User: An arginine on one of the target's strands meets two loops of this nanobody. The target is an acyl-CoA hydrolase from Bacillota, possibly just one domain.

Target sequence: MTFRKPSKNYETKMRIRMSSKDVFYGGGVVNGSRSIRLMGDVAERLMIMTEGNEGKCIEYEMIRLYNPIFAGDYLEMVGRIIGEDGSKKKIQCRTFKIATNPKIENQPSAIDVLEEPILCTEFIGTYDSVQ

Starting nanobody: QVQLQESGGGLVQAGGSLRLSCAASGRTYILLSIGWFRQAPGKEREFVAAINIDFGITKYVDSVKGRFTISRDNSKNTVYLEMNSLKPEDTAVYYCGADRYGRPGLSEPERVAYWGQGTQVTVSS

This is the structural model for those sequences.
Amino acid sequence: MTFRKPSKNYETKMRIRMSSKDVFYGGGVVNGSRSIRLMGDVAERLMIMTEGNEGKCIEYEMIRLYNPIFAGDYLEMVGRIIGEDGSKKKIQCRTFKIATNPKIENQPSAIDVLEEPILCTEFIGTYDSVQ
Amino acid sequence: QVQLQESGGGLVQAGGSLRLSCAASGRTYILLSIGWFRQAPGKEREFVAAINIDFGITKYVDSVKGRFTISRDNSKNTVYLEMNSLKPEDTAVYYCGADRYGRPGLSEPERVAYWGQGTQVTVSS
Repeated sequence: MTFRKPSKNYETKMRIRMSSKDVFYGGGVVNGSRSIRLMGDVAERLMIMTEGNEGKCIEYEMIRLYNPIFAGDYLEMVGRIIGEDGSKKKIQCRTFKIATNPKIENQPSAIDVLEEPILCTEFIGTYDSVQ
Repeated sequence: QVQLQESGGGLVQAGGSLRLSCAASGRTYILLSIGWFRQAPGKEREFVAAINIDFGITKYVDSVKGRFTISRDNSKNTVYLEMNSLKPEDTAVYYCGADRYGRPGLSEPERVAYWGQGTQVTVSS
């Protein structure tokens, strides 16, 4: 596969809040596979936008978990096409924490908007529109 | 990898203005932030300004706030530093730096993964 730089900048975003229902580990930690699945939804949206179908992920060249995600975190997933080769797209997705619940005892609905979003999870994968 | 190329340095009188450019090429999609550092003779390289690629969030060292503006051209892999109201103490070699690590902010030279070669800015009194 020989990927070329995309002719246009294709990008899409999705925001979601992590609830206590997403926790599978101690300390309120959300399973890293949850963010990877959500980033997959973003990548499929990019495939629909450019190829007319969600395509199929055929490989990942990189998946990294940088920082933990907790219940109460507000996430923004950003996806972009970084390479093209016919029916195949190389897609980068990043999950950022943009706000969190500060866990103040007398303020259970409080929200801390982060000065800088924190990179939590990233992948680079190849999606193919040919079934 | 990533290559960074600075341009726009030069000689200017105090109170003047300059615009620096940092063009990124190669695998630029691995970057998180691009920023500017400077090194005056006999001093250590210090942070000046940075911009976050995914959100456009900017940071500045206190001594340049209100005088310098960092920006990014979304259609190009180019970051600019507009320097206004220049002072002799702004004289330095200005380096473009970029990181790709999972931590936010490009505020320490140790976190820089890619450096440019530098461009001289000289502010005469």

How do they fit together?

Expert: All structures and binding effects here are predictions, and no binder has been made or tested. Numbering runs sequentially along each chain, without an antibody scheme. That arginine, target R94, hydrogen-bonds to the binder's CDR1 backbone and forms a salt bridge with D54 in CDR2. Swaps always refer to the binder, and each variant is compared with the parent sequence, the best so far.

User: What do F55L in CDR2 and P104R in CDR3 do? F55 rests against target E76, F96, I98 and P117, and P104 against E116.

Expert: The pair is computed to be favorable and enters the parent sequence. L55 gives up only I98, while R104 just grazes E116. Binder L32, N52 and D54 gain packing, so the smaller leucine may let the loops settle, though neither swap is isolated.

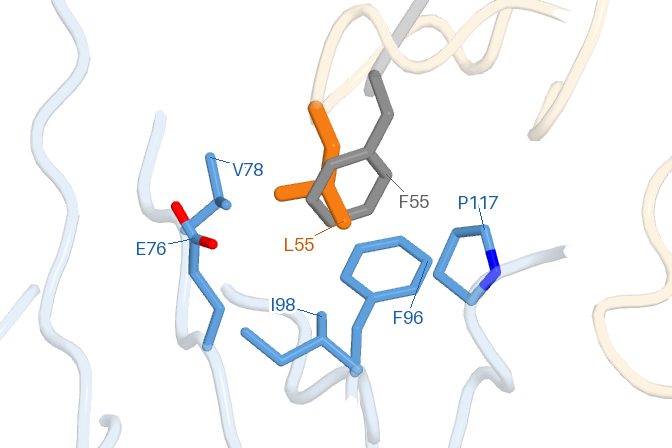
F55L near target E76, F96, I98 and P117, with the old side chain gray, the new one orange and target residues blue. Here and below, any dashes link polar atoms that lie close in one sampled model; the text counts only contacts that most of the models share.

User: And L32F in CDR1 with L55F? L32 lies against target R94, F96 and L119, and L55 against E76, F96 and P117.

Expert: This variant is computed to be strongly unfavorable. F55 regains I98, but F32 loses F96, and the new packing by binder N52 and D54 disappears. One or both rings may be too bulky.

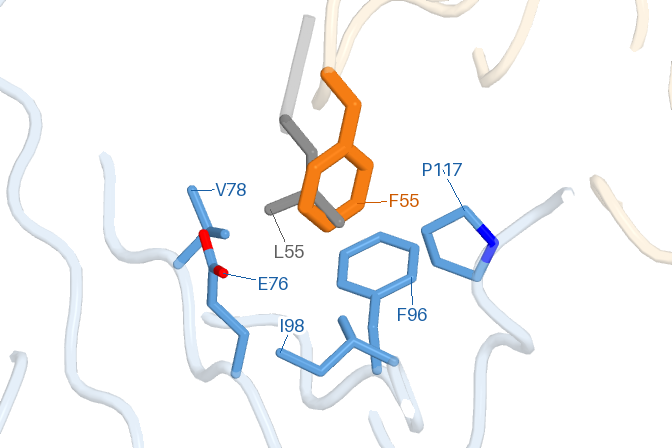
L55F beside target E76, F96, I98 and P117.

User: What about L31D with D54W? L31's backbone bonds to target R94, while D54 touches V78 and F96 and pairs with R80 and R94.

Expert: Together they are computed to be highly unfavorable, and no reliable pose emerges. Removing the carboxylate between two arginines is a plausible cause, but L31D may contribute.

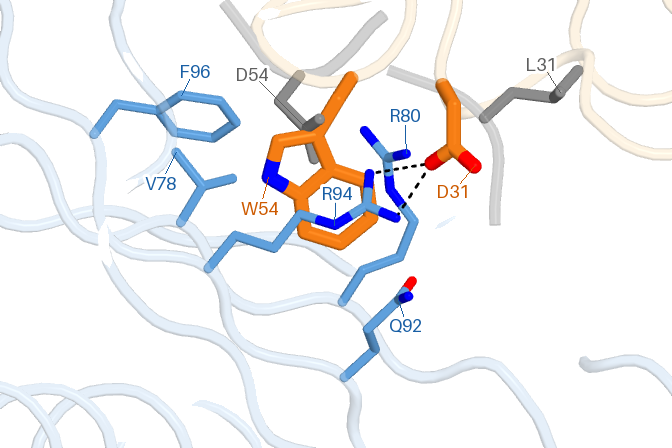
D54W and L31D with target V78, R80, Q92, R94 and F96.

User: How do L32A and G102L fare? L32 contacts target R94, F96 and L119, and G102 in CDR3 brushes P117, I118 and L119.

Expert: The combination is computed to be unfavorable. A32 only skims R94, while L102 reaches target Y66 and binder Y101 meets L119. These gains probably cannot replace the leucine's hydrophobic packing.

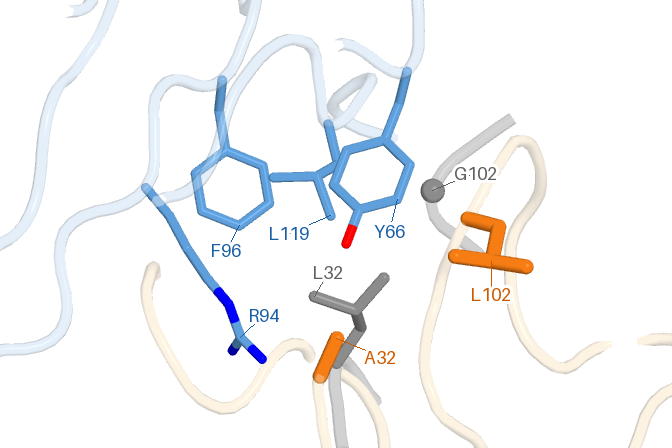
L32A and G102L with target Y66, R94, F96 and L119.

User: Y101 in CDR3 has no stable contact with the target. What does Y101S do?

Expert: It is computed to be favorable, so serine joins the parent sequence. S101 has no stable contact here either, leaving the gain unexplained.

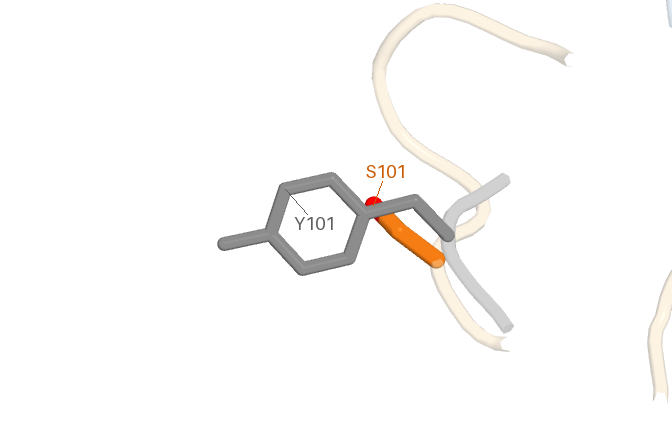
Y101S, with no target residue close enough to draw.

User: And I30V, where the CDR1 isoleucine lightly touches target R94?

Expert: The swap is computed to be neutral, and I30 stays. Valine makes the same glancing contact, so the extra methyl group seems unimportant.

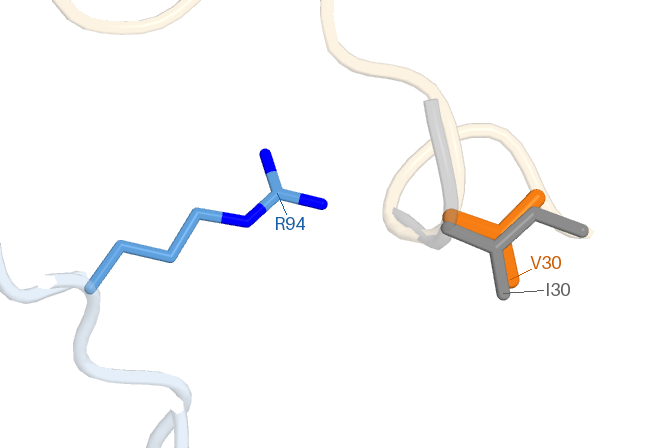
I30V beside target R94.

User: What of L55V with I57F in CDR2? L55 meets target E76, F96 and P117, and I57 only P117.

Expert: Binding is computed to be about unchanged, so the parent sequence stands. V55 keeps leucine's partners, and F57 spreads across target I98, L114, E115, E116 and P117. The wider contact may add little, or the swaps may cancel.

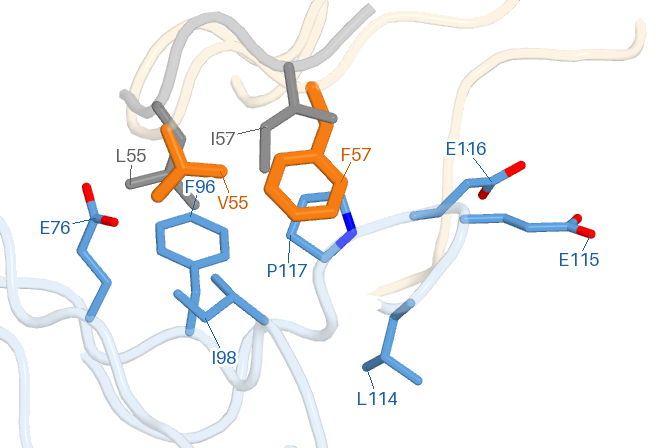
L55V and I57F with target E76, F96, I98 and L114 through P117.

User: Y29 in CDR1 lies on target I82 and I124, its backbone bonding to Q92 and R94. What happens with Y29K?

Expert: Lysine is computed to be very unfavorable. It keeps I82 and the backbone bonds but loses I124. A flexible, positive side chain probably suits this hydrophobic patch near target arginines poorly.

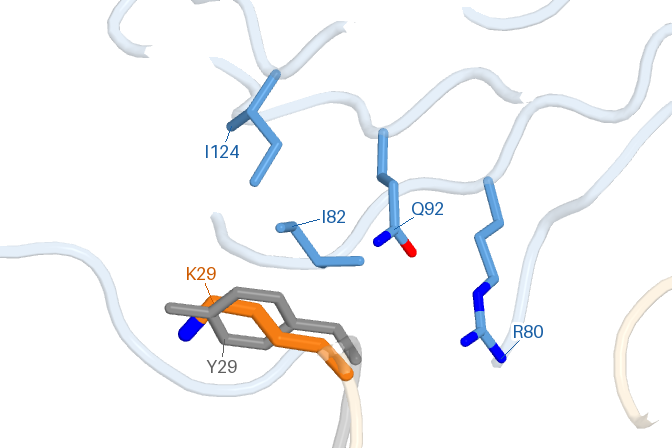
Y29K with target R80, I82, Q92 and I124.

User: How about L55W with G102H? L55 sits against target E76, F96 and P117, and G102 now skims N67 and L119.

Expert: The result is computed to be severely unfavorable, with no dependable pose. Tryptophan may overfill leucine's space, though histidine could also disturb CDR3.

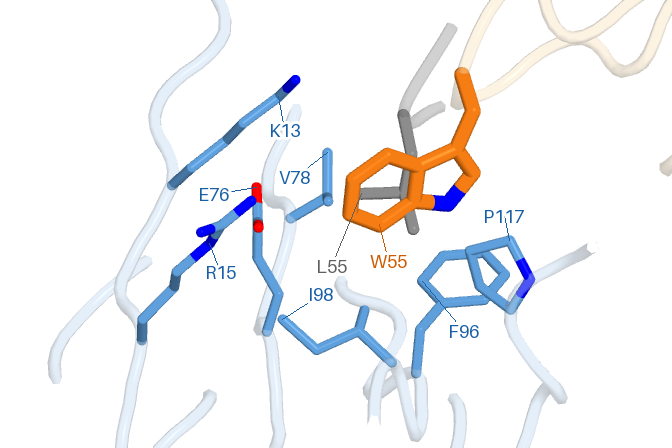
L55W with target K13, R15, E76, V78, F96, I98 and P117.

User: And I57V with L106K? I57 leans on target P117, and L106 in CDR3 grazes E116.

Expert: This variant is computed to be favorable and becomes the parent sequence. V57 keeps P117, K106 has no lasting contact, and binder R111 gains a salt bridge to target E116, although binder L32, N52 and K59 lose some packing. The bridge may explain the gain, but either swap could be responsible.

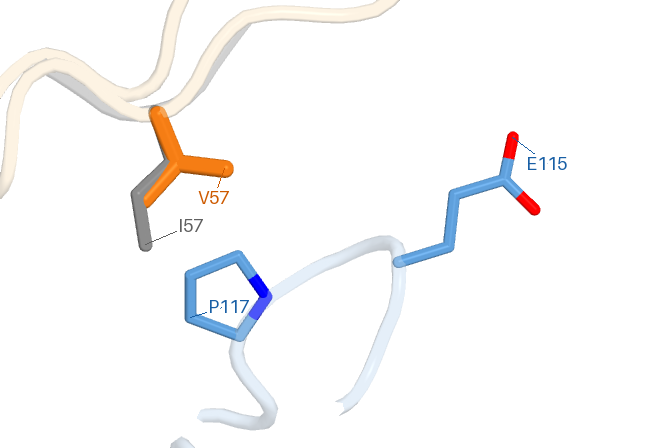
I57V beside target E115 and P117.

User: What about L55F with S101Y? L55 touches target E76, F96 and P117, and S101 now hydrogen-bonds to E122.

Expert: Restoring both rings is computed to be markedly unfavorable. F55 adds target V78, but Y101 loses the E122 bond and only brushes Y66, while binder R100 nears target R64. The lost bond, repulsion and crowding may all contribute.

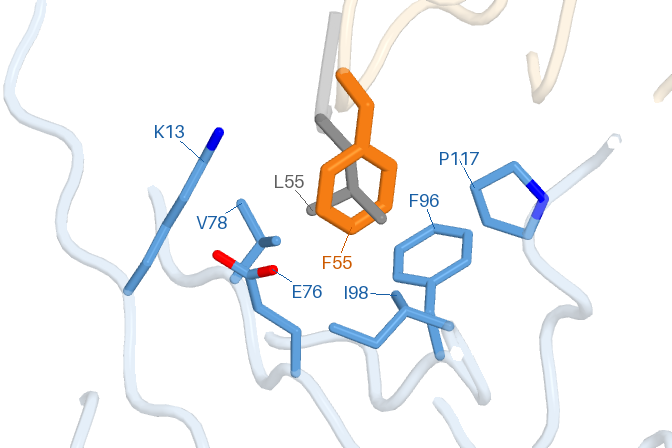
L55F with target K13, E76, V78, F96, I98 and P117.

User: L32 now rests on target F96 and L119. What does L32H do?

Expert: On its own, it is computed to be strongly unfavorable. Histidine makes only faint contact with target R94, F96 and L119, and binder I30 loses a backbone bond to R94. A polar ring seems a poor fit for this nonpolar spot.

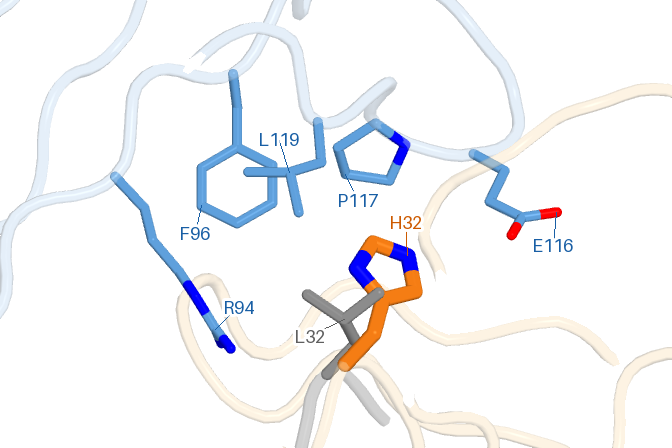
L32H with target R94, F96, E116, P117 and L119.

User: And V57R with G102L? V57 contacts target P117, and G102 is just within reach of Y66.

Expert: These swaps are computed to be unfavorable. R57 adds target I98 and a bond to L114's backbone, and L102 grazes F96 and P117. However, binder I30 loses its R94 bond and L32 shifts from F96 to R94, suggesting a cost in CDR1.

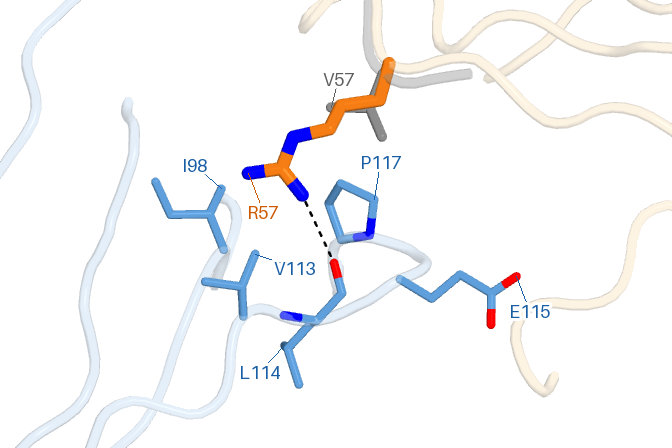
V57R with target I98, V113, L114, E115 and P117.

User: How does V57I with S101Y compare, given V57 on target P117 and S101 bonded to E122?

Expert: The variant is computed to be unfavorable. I57 keeps P117, but Y101 finds no steady partner and binder L32 leaves target F96. Tyrosine is the likelier cause, since Y101S alone shows a predicted preference for serine.

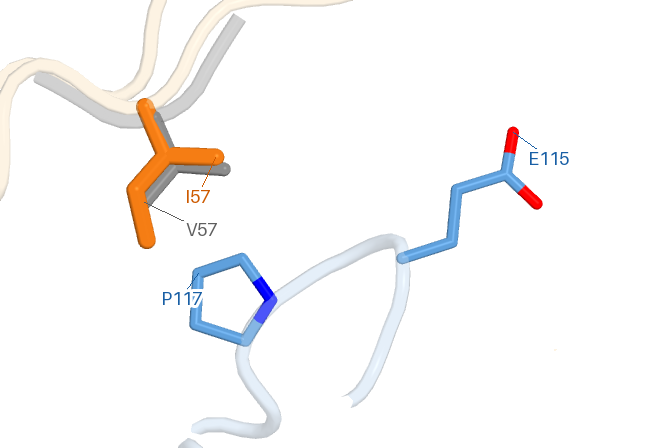
V57I near target E115 and P117.

User: What about Y29H, replacing the tyrosine on target I82 and I124?

Expert: Histidine is computed to make little difference, and Y29 remains. Like lysine, it keeps I82 and the backbone bonds while losing I124. Losing I124 therefore seems tolerable, and lysine's charge or lack of a ring better explains its penalty.

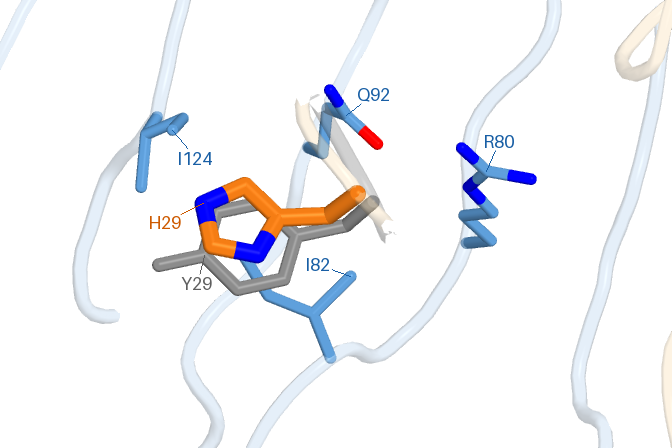
Y29H with target R80, I82, Q92 and I124.

User: And Y29M with L31D? Y29 covers target I82 and I124, and both backbones bond to R94.

Expert: The pair is computed to be heavily unfavorable and yields no trustworthy pose. Both variants containing L31D lose their pose, which casts suspicion on aspartate without isolating it.

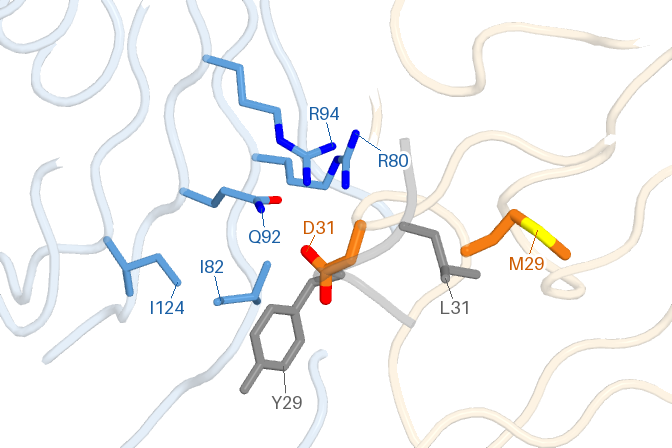
Y29M and L31D laid onto the earlier design's pose, with target R80, I82, Q92, R94 and I124.

User: Which design comes out best?

Expert: The one carrying F55L, I57V, Y101S, P104R and L106K. It is computed to be far more favorable than the start, with a confidently modelled interface.

Final sequence: QVQLQESGGGLVQAGGSLRLSCAASGRTYILLSIGWFRQAPGKEREFVAAINIDLGVTKYVDSVKGRFTISRDNSKNTVYLEMNSLKPEDTAVYYCGADRSGRRGKSEPERVAYWGQGTQVTVSS

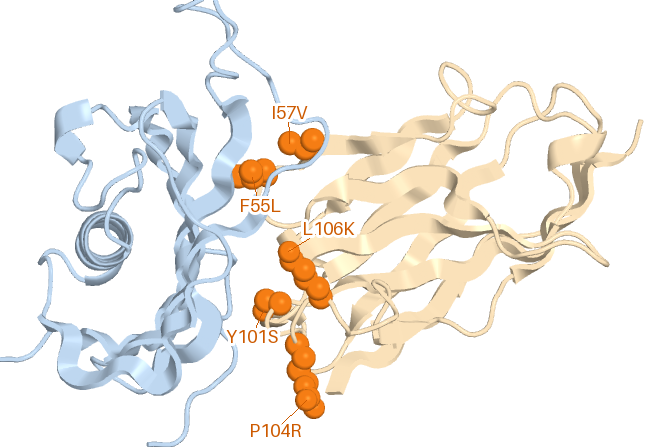
The final complex, with the target pale blue, the binder pale orange and changed side chains as orange spheres.

User: What does this target want from a binder?

Expert: The predictions favor a CDR1 backbone at positions 29 to 31 bonded to target R94, with binder D54 bridging target R80 and R94. Around that core, they favor tyrosine or histidine at 29 over target I82, leucine at 32 against F96 and L119, a modest aliphatic residue at 55 beside F96, and valine at 57 on P117. In CDR3, they favor serine at 101 near target E122, with binder R111 reaching target E116.

They argue against lysine at 29, histidine at 32 and tyrosine at 101. From paired swaps only, they also caution against aspartate at 31, alanine or phenylalanine at 32, large rings at 54 or 55, arginine at 57 and bulk at 102.